# Shaping a minibinder for a KfrA domain

How can one small protein cover exposed hydrocarbon while satisfying the polar groups around it? That is the problem posed by this site on the KfrA N-terminal DNA-binding domain-containing protein from Brevundimonas. Its helices present leucines and a tyrosine beside charged side chains, and its loops add backbone groups that need partners if they are shielded from water.

Target sequence: MSSRPTCLERAYQLAESGSCRDLREIAAALKREGFTGIRAQLEGRSLTNALRALCRSNFRQADEATG

Starting minibinder, 92 residues: MSKLEELEKILEEIKAELEKLPKEFSDARKDMIKQQQILIEEHKKGERVASGESTVRIFILMLENAGGVEEQPGVIERIFKLARKFYKVLAQ

The two are predicted to dock like this:
Amino acid sequence: MSSRPTCLERAYQLAESGSCRDLREIAAALKREGFTGIRAQLEGRSLTNALRALCRSNFRQADEATG
Amino acid sequence: MSKLEELEKILEEIKAELEKLPKEFSDARKDMIKQQQILIEEHKKGERVASGESTVRIFILMLENAGGVEEQPGVIERIFKLARKFYKVLAQ
Repeated sequence: MSSRPTCLERAYQLAESGSCRDLREIAAALKREGFTGIRAQLEGRSLTNALRALCRSNFRQADEATG
Repeated sequence: MSKLEELEKILEEIKAELEKLPKEFSDARKDMIKQQQILIEEHKKGERVASGESTVRIFILMLENAGGVEEQPGVIERIFKLARKFYKVLAQ
């Protein structure tokens, strides 16, 4: 394992996984994973719109969990 | 040619191709360039190594959302090839 995901690559993975509702939840997860400078790295209208669109497409309803 | 010099050369090629796109791509152009500049700066510090494939996929989505990529097929294809090359060099 010679490489690690960048902040952007991990943001994409989180959006694609369906675990996050929106960009704020992606940022919170990145913070928990130890990324820094998240806001500066995930800045830009085109980038944020793409991440939001991925969240809308992939988010699984949390109602399937025990709550 | 050093890895840094190669990355900077590829970024300049990407910038040149992005400049050929119409103005509706301006946000995507700016954001793609910013992301690659961030990675170059992180490489200078020795802090990160990118895999590249996820980043290329988000770039594709950004360009598709901006406009009709089929009206610019040669330019778009060249941008994706350059972006993959950039991330391959970065991950070495």

All structures and outcomes here come from prediction, so real binding may differ. Each candidate makes one or more swaps in the incumbent, the best binder so far, and is compared with it.

## Candidate 1

Problem: What does L61→V do in the binder's helix 3?

Solution: The swap is computed to be neutral, so the incumbent stays. L61 lies against target A50 and L54, while the shorter valine reaches only A50. Contact with L54 appears dispensable here.

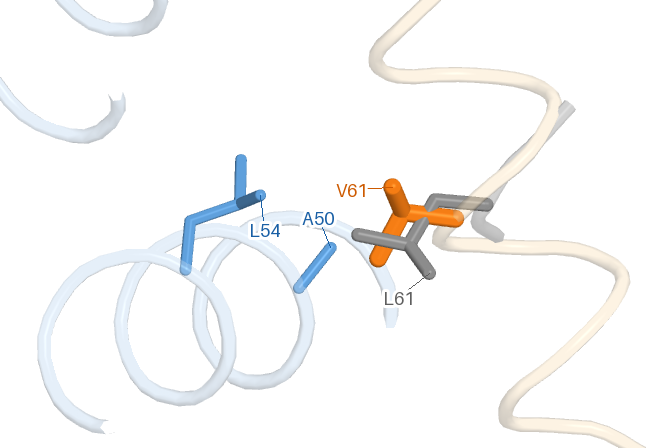
L61→V beside target A50 and L54, with the old side chain gray, the new one orange and target residues blue. Dashes in these pictures mark polar contacts in a single prediction; the discussion ignores those that don't recur across predictions.

## Candidate 2

Problem: How does Q36→F, in helix 2, fare?

Solution: It gives a better predicted binder and becomes the incumbent. Neither glutamine nor phenylalanine touches the target consistently, so the contacts do not explain the gain. An effect on the binder's own packing is possible.

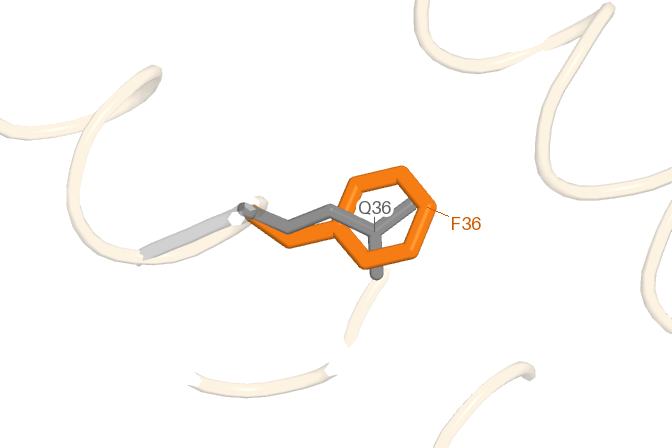
Q36→F, with no target residue near enough to show.

## Candidate 3

Problem: What follows from D31→Y + R57→M, in helices 2 and 3?

Solution: The pair is predicted to destabilize the complex severely and is rejected. In the incumbent, D31 hydrogen-bonds to the backbone of target R45, S46 and L47, while R57 hydrogen-bonds to target Y12 and forms a salt bridge with E16. The candidate cannot be placed reliably on the target. A carboxylate suits the exposed backbone NH groups at a helix's start, so replacing D31 with a bulky ring is a plausible cause, though neither swap is isolated.

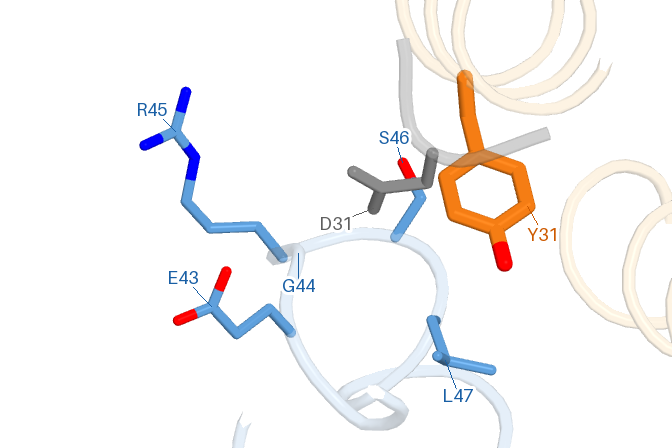
D31→Y beside target residues E43 through L47.

## Candidate 4

Problem: What is the effect of E42→L + I58→L, in helices 2 and 3?

Solution: Together they are computed to be favorable, and both are carried forward. E42 only grazes target T6 and Q41, whereas L42 rests on T6. L58 keeps isoleucine's contacts with target L8 and Y12 and adds L47, A50 and L51. Both changes plausibly bury more nonpolar surface, but the credit cannot be divided.

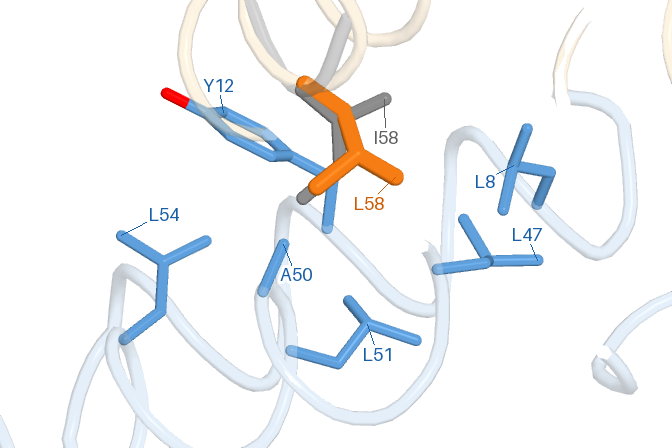
I58→L among target L8, Y12, L47, A50, L51 and L54.

## Candidate 5

Problem: What happens with L42→E + K85→R, in helices 2 and 4?

Solution: This is a poorer predicted binder, and the incumbent stays. Glutamate gives up leucine's packing on target T6 and merely brushes Q41. Position 85 makes no lasting target contact either way. That suggests leucine helps at 42, although an indirect effect of R85 remains possible.

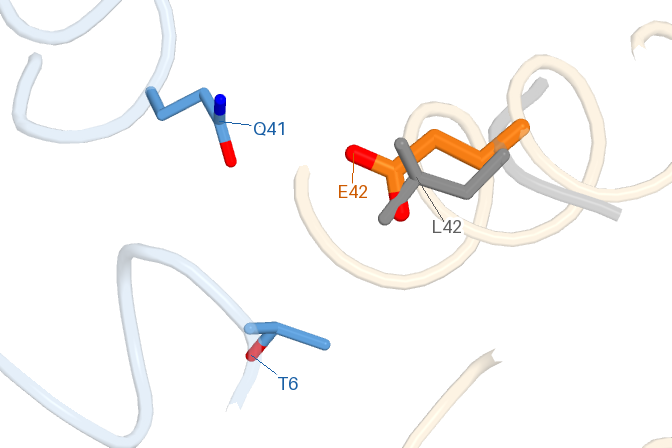
L42→E near target T6 and Q41.

## Candidate 6

Problem: Does R57→K, in helix 3, change the prediction?

Solution: Predicted binding is about the same, and R57 stays. Both side chains lie against target Y12. Each has a hydrocarbon stem that can cover the ring, which may make them interchangeable.

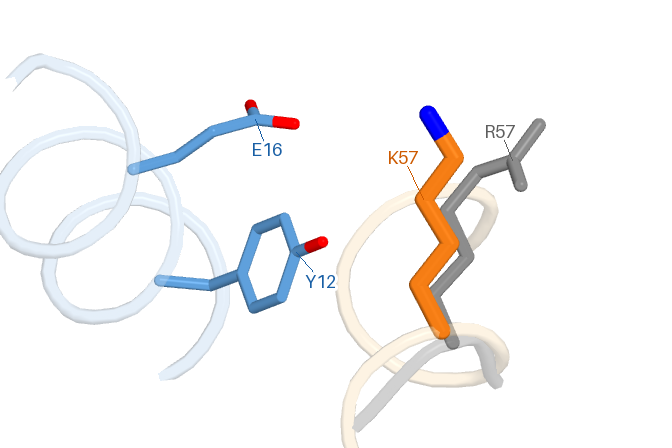
R57→K near target Y12 and E16.

## Candidate 7

Problem: How does S54→D + L61→V, both in helix 3, compare?

Solution: The pair is computed to be neutral and is not kept. D54 retains serine's packing on target E9 and Y12 and adds a hydrogen bond to Q13. V61 touches target A50 instead of L54, and target L47 trades contact with binder L58 for Q35. These changes may cancel, or each may matter little.

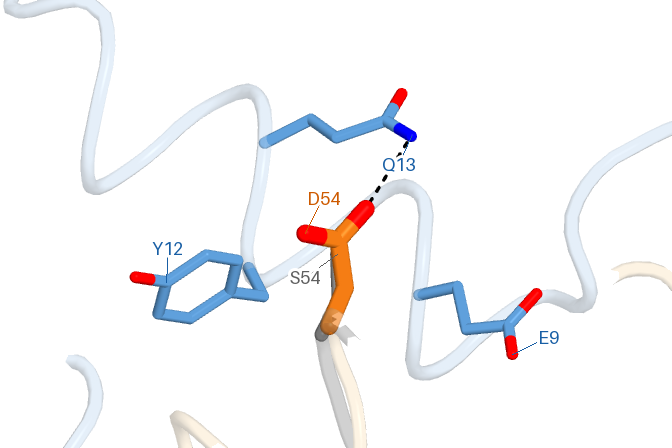
S54→D beside target E9, Y12 and Q13.

## Candidate 8

Problem: What does A50→L do in the binder's loop between helices 2 and 3?

Solution: It is predicted to destabilize the complex, so alanine stays. Alanine sits just within reach of target S3, R4, P5 and E9, while leucine settles on S3 alone. Its branched shape may fit this N-terminal stretch poorly.

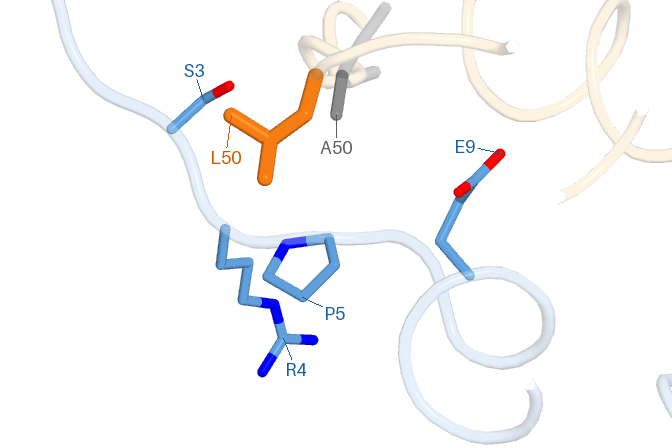
Binder A50→L near target S3, R4, P5 and E9.

## Candidate 9

Problem: How does helix 2 respond to D27→E + Q35→R?

Solution: The result is a far poorer predicted binder and is discarded. D27 packs against target R45, but E27 only skims R45 and S46. R35 still touches target L8, yet replaces glutamine's hydrogen bond to the Q41 backbone with one to its side chain. Losing that backbone bond and placing a charge beside a leucine could both be costly, though E27 may contribute.

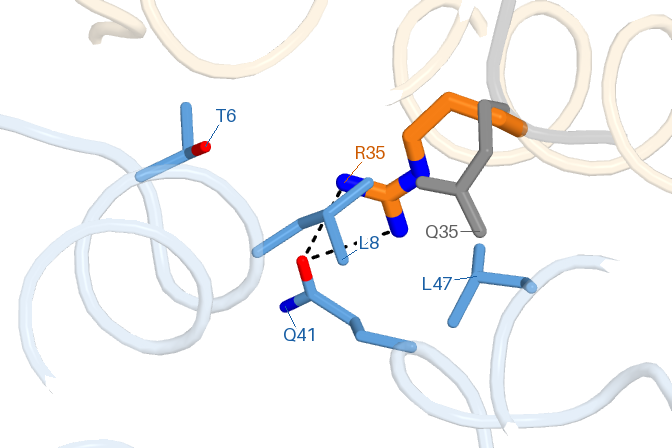
Q35→R among target T6, L8, Q41 and L47.

## Candidate 10

Problem: What comes of I38→Y, in helix 2?

Solution: The swap is computed to be unfavorable, and I38 stays. Both residues pack on target Q41, so the larger ring finds no new partner. Elsewhere, binder A50 gains a backbone hydrogen bond with target R4, while binder L58 loses target L47. Tyrosine may shift how the binder sits.

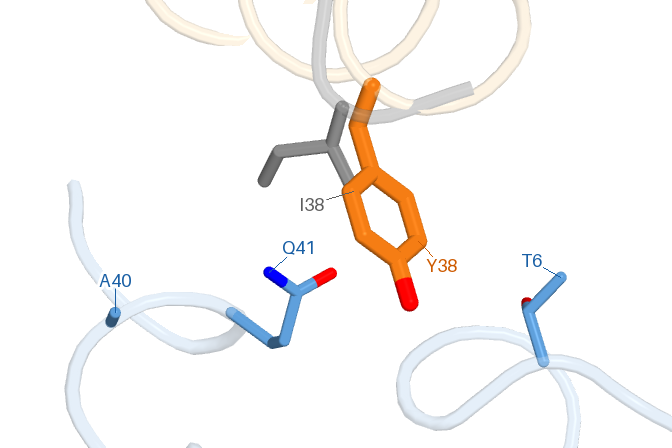
I38→Y near target T6, A40 and Q41.

## Candidate 11

Problem: What is predicted for R57→K + L61→F, in helix 3?

Solution: The pair is predicted to destabilize the complex and is dropped. K57 keeps the contact with target Y12, and F61 spreads from target L54 onto A50 and A53. Since R57→K alone is neutral in this incumbent, phenylalanine is the likely cause. Despite touching more, its ring may crowd the helix opposite.

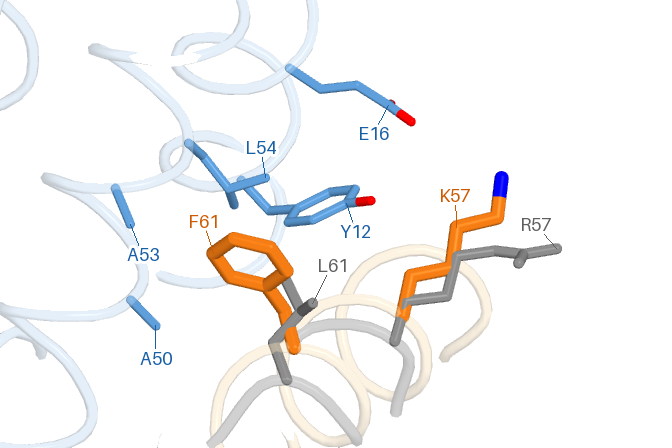
R57→K + L61→F near target Y12, E16, A50, A53 and L54.

## Candidate 12

Problem: How does D31→E + R48→Q, in helix 2 and the following loop, fare?

Solution: It makes a poorer predicted binder, leaving the incumbent in place. E31 preserves the hydrogen bonds to the target's R45–L47 backbone but packs on S46 instead of L47, which also trades binder L58 for Q35. Q48 touches target S3 as arginine does. The longer acid may shift the fit, but these similar contacts identify no clear cause.

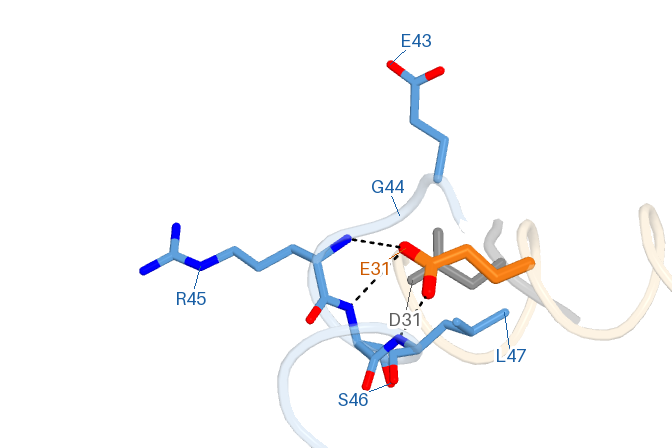
D31→E beside target residues E43 through L47.

## Candidate 13

Problem: What does S54→N do near the start of helix 3?

Solution: It is computed to be neutral, so serine stays. N54 keeps the contact with target Y12 and hydrogen-bonds to E9 through both side chain and backbone, while binder T55 adds a backbone bond to E9. Such bonds may only repay the cost of displacing water.

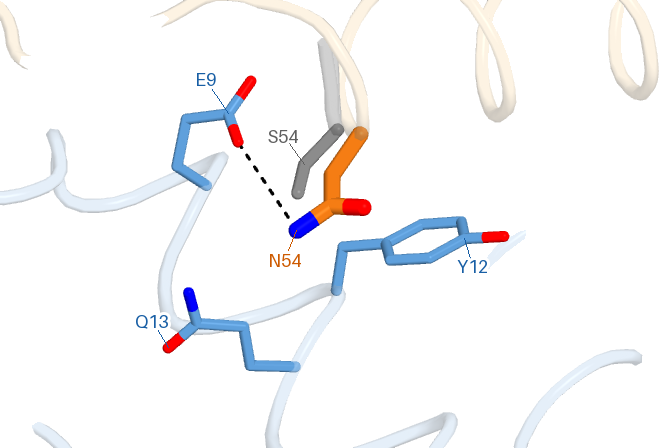
S54→N beside target E9, Y12 and Q13.

## Candidate 14

Problem: What is the outcome of I38→R, in helix 2?

Solution: It is computed to be unfavorable and is rejected. R38 still packs on target Q41 and gains a hydrogen bond to the A40 backbone. Binder K34, however, loses its own bond to A40 and its salt bridge with target E43. Arginine seems to displace its positive neighbor. As with tyrosine, a larger residue appears to disturb nearby contacts.

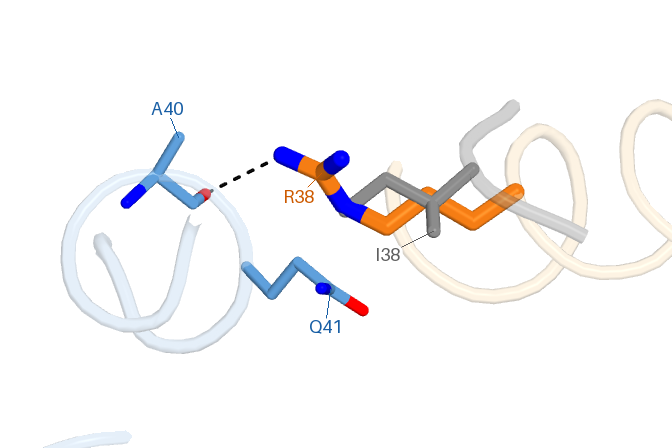
I38→R beside target A40 and Q41.

## Candidate 15

Problem: What follows from A50→F + R57→M, in the binder's loop and helix 3?

Solution: The pair is predicted to stabilize the complex and becomes the incumbent. Where alanine hardly reaches, F50 packs on target S3, R4, P5 and E9, and its backbone hydrogen-bonds with those of R4 and T6. Binder R48 also pairs with the R4 backbone, L39 gains target T6, and Q35 takes over target L47 from L58. M57 covers target Y12 as arginine does.

The flat ring may seat the loop so that the backbones can pair. That makes F50 the likelier contributor, although M57 is not tested alone.

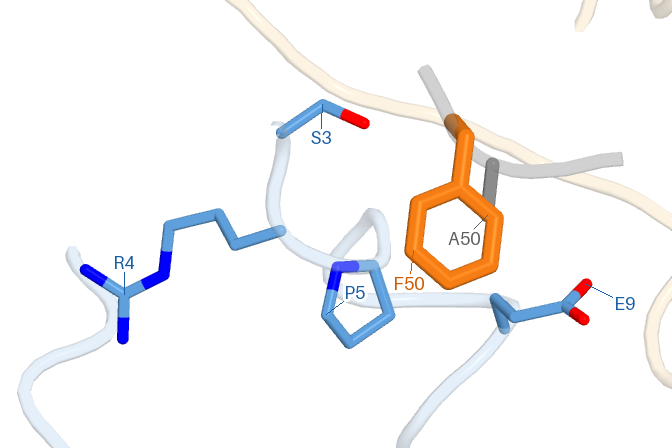
Binder A50→F against target S3, R4, P5 and E9.

## Candidate 16

Problem: How does S54→D, in helix 3, fare on its own?

Solution: It yields a poorer predicted binder, so S54 stays. Aspartate hydrogen-bonds to target Q13 but loses serine's backbone bond to E9 and lies near the negative charges of target E9 and E16. Binder S51 also switches from target T6 to E9. The swap is tolerated alongside L61→V in candidate 7, so the apparent repulsion may depend on how the neighboring loop now sits.

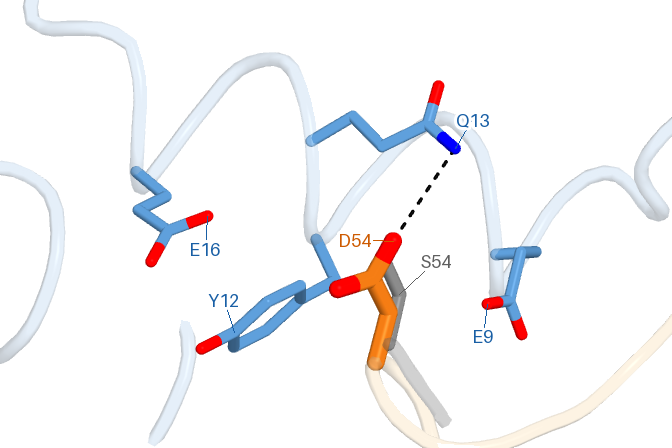
S54→D near target E9, Y12, Q13 and E16.

## Candidate 17

Problem: What does E6→K + F50→L, in helix 1 and the loop, do?

Solution: The pair is computed to be unfavorable and is not kept. Binder position 6 stays clear of the target. L50 retains only target S3, losing the ring's wider packing and the backbone bonds with R4 and T6. This echoes candidate 8 and points to leucine, though K6 cannot be ruled out.

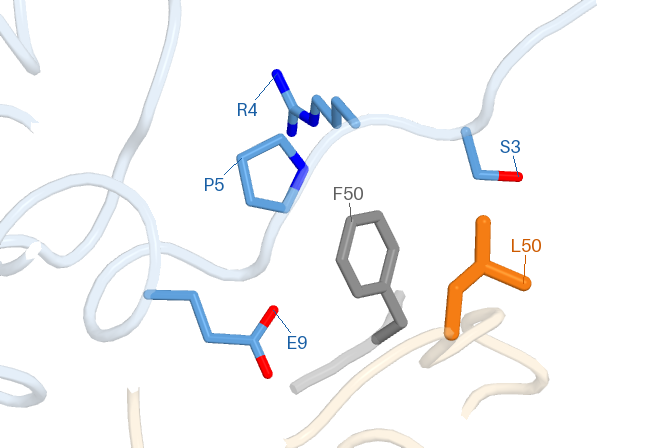
F50→L near target S3, R4, P5 and E9.

## Candidate 18

Problem: How does Q35→W + F50→W, in helix 2 and the loop, compare?

Solution: It is predicted to destabilize the complex greatly, and the incumbent stays. W35 packs on target T6, L8 and Q41 but loses L47 and the Q41 backbone bond. W50 touches and hydrogen-bonds to target S3 alone, and binder R48 and S51 lose their bonds to target R4 and T6. Either tryptophan, or both, may be too large.

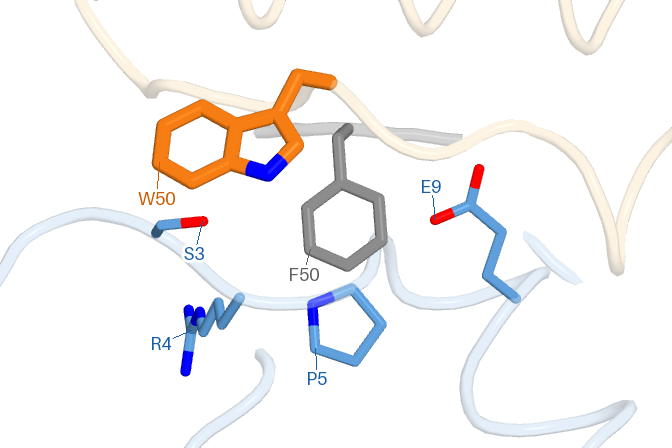
F50→W near target S3, R4, P5 and E9.

## Candidate 19

Problem: What happens with S54→I + L58→I, in helix 3?

Solution: This is a poorer predicted binder and is rejected. I54 adds packing on target Q13 but loses the backbone bond to E9. I58 keeps target L8 and Y12 while giving up A50 and L51. The shorter reach at 58 agrees with candidate 4, but either swap could be responsible.

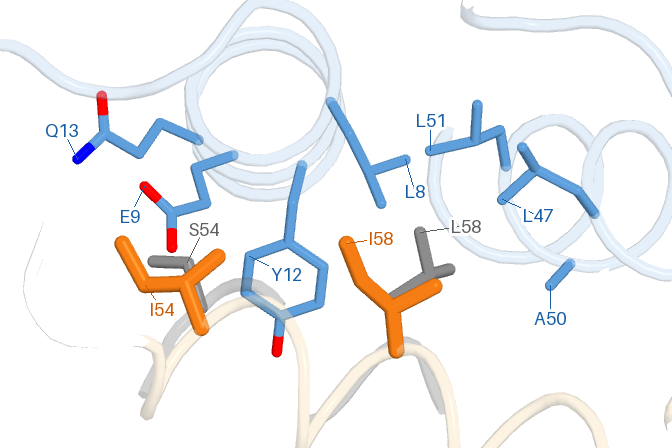
S54→I + L58→I near target L8, E9, Y12, Q13, L47, A50 and L51.

## The resulting design

Candidate 15 is the best overall, carrying Q36→F + E42→L + A50→F + R57→M + I58→L. It is a far better predicted binder than the start, with a confidently modelled interface.

Final sequence: MSKLEELEKILEEIKAELEKLPKEFSDARKDMIKQFQILIELHKKGERVFSGESTVMLFILMLENAGGVEEQPGVIERIFKLARKFYKVLAQ

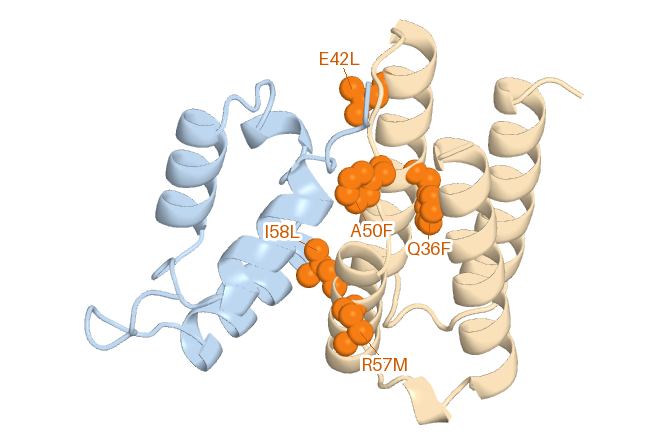
The final complex, with the target pale blue, the binder pale orange and side chains that differ from the start as orange spheres.

## What this target wants

On helix 2, the predictions favor a short acid, D31, against the target's R45–L47 backbone, a neutral amide, Q35, at the Q41 backbone, and compact I38 on Q41. D27 rests on target R45, and K34 pairs with target E43.

In the loop, they favor phenylalanine at 50, lying along the target's N-terminal stretch while the backbones pair. On helix 3, they favor a small, uncharged polar residue at 54 near target E9, a long side chain at 57 over Y12, leucine at 58 against L8, Y12, A50 and L51, and leucine or valine at 61. F36 and, less certainly, L42 are also favored, although neither holds a steady target contact in the final model.

The predictions argue against leucine at 50, tyrosine or arginine at 38, phenylalanine at 61, and aspartate at 54 once the loop is seated. Larger residues at 31 and 35 and tryptophan at 50 also look risky, though each is tested only alongside another swap.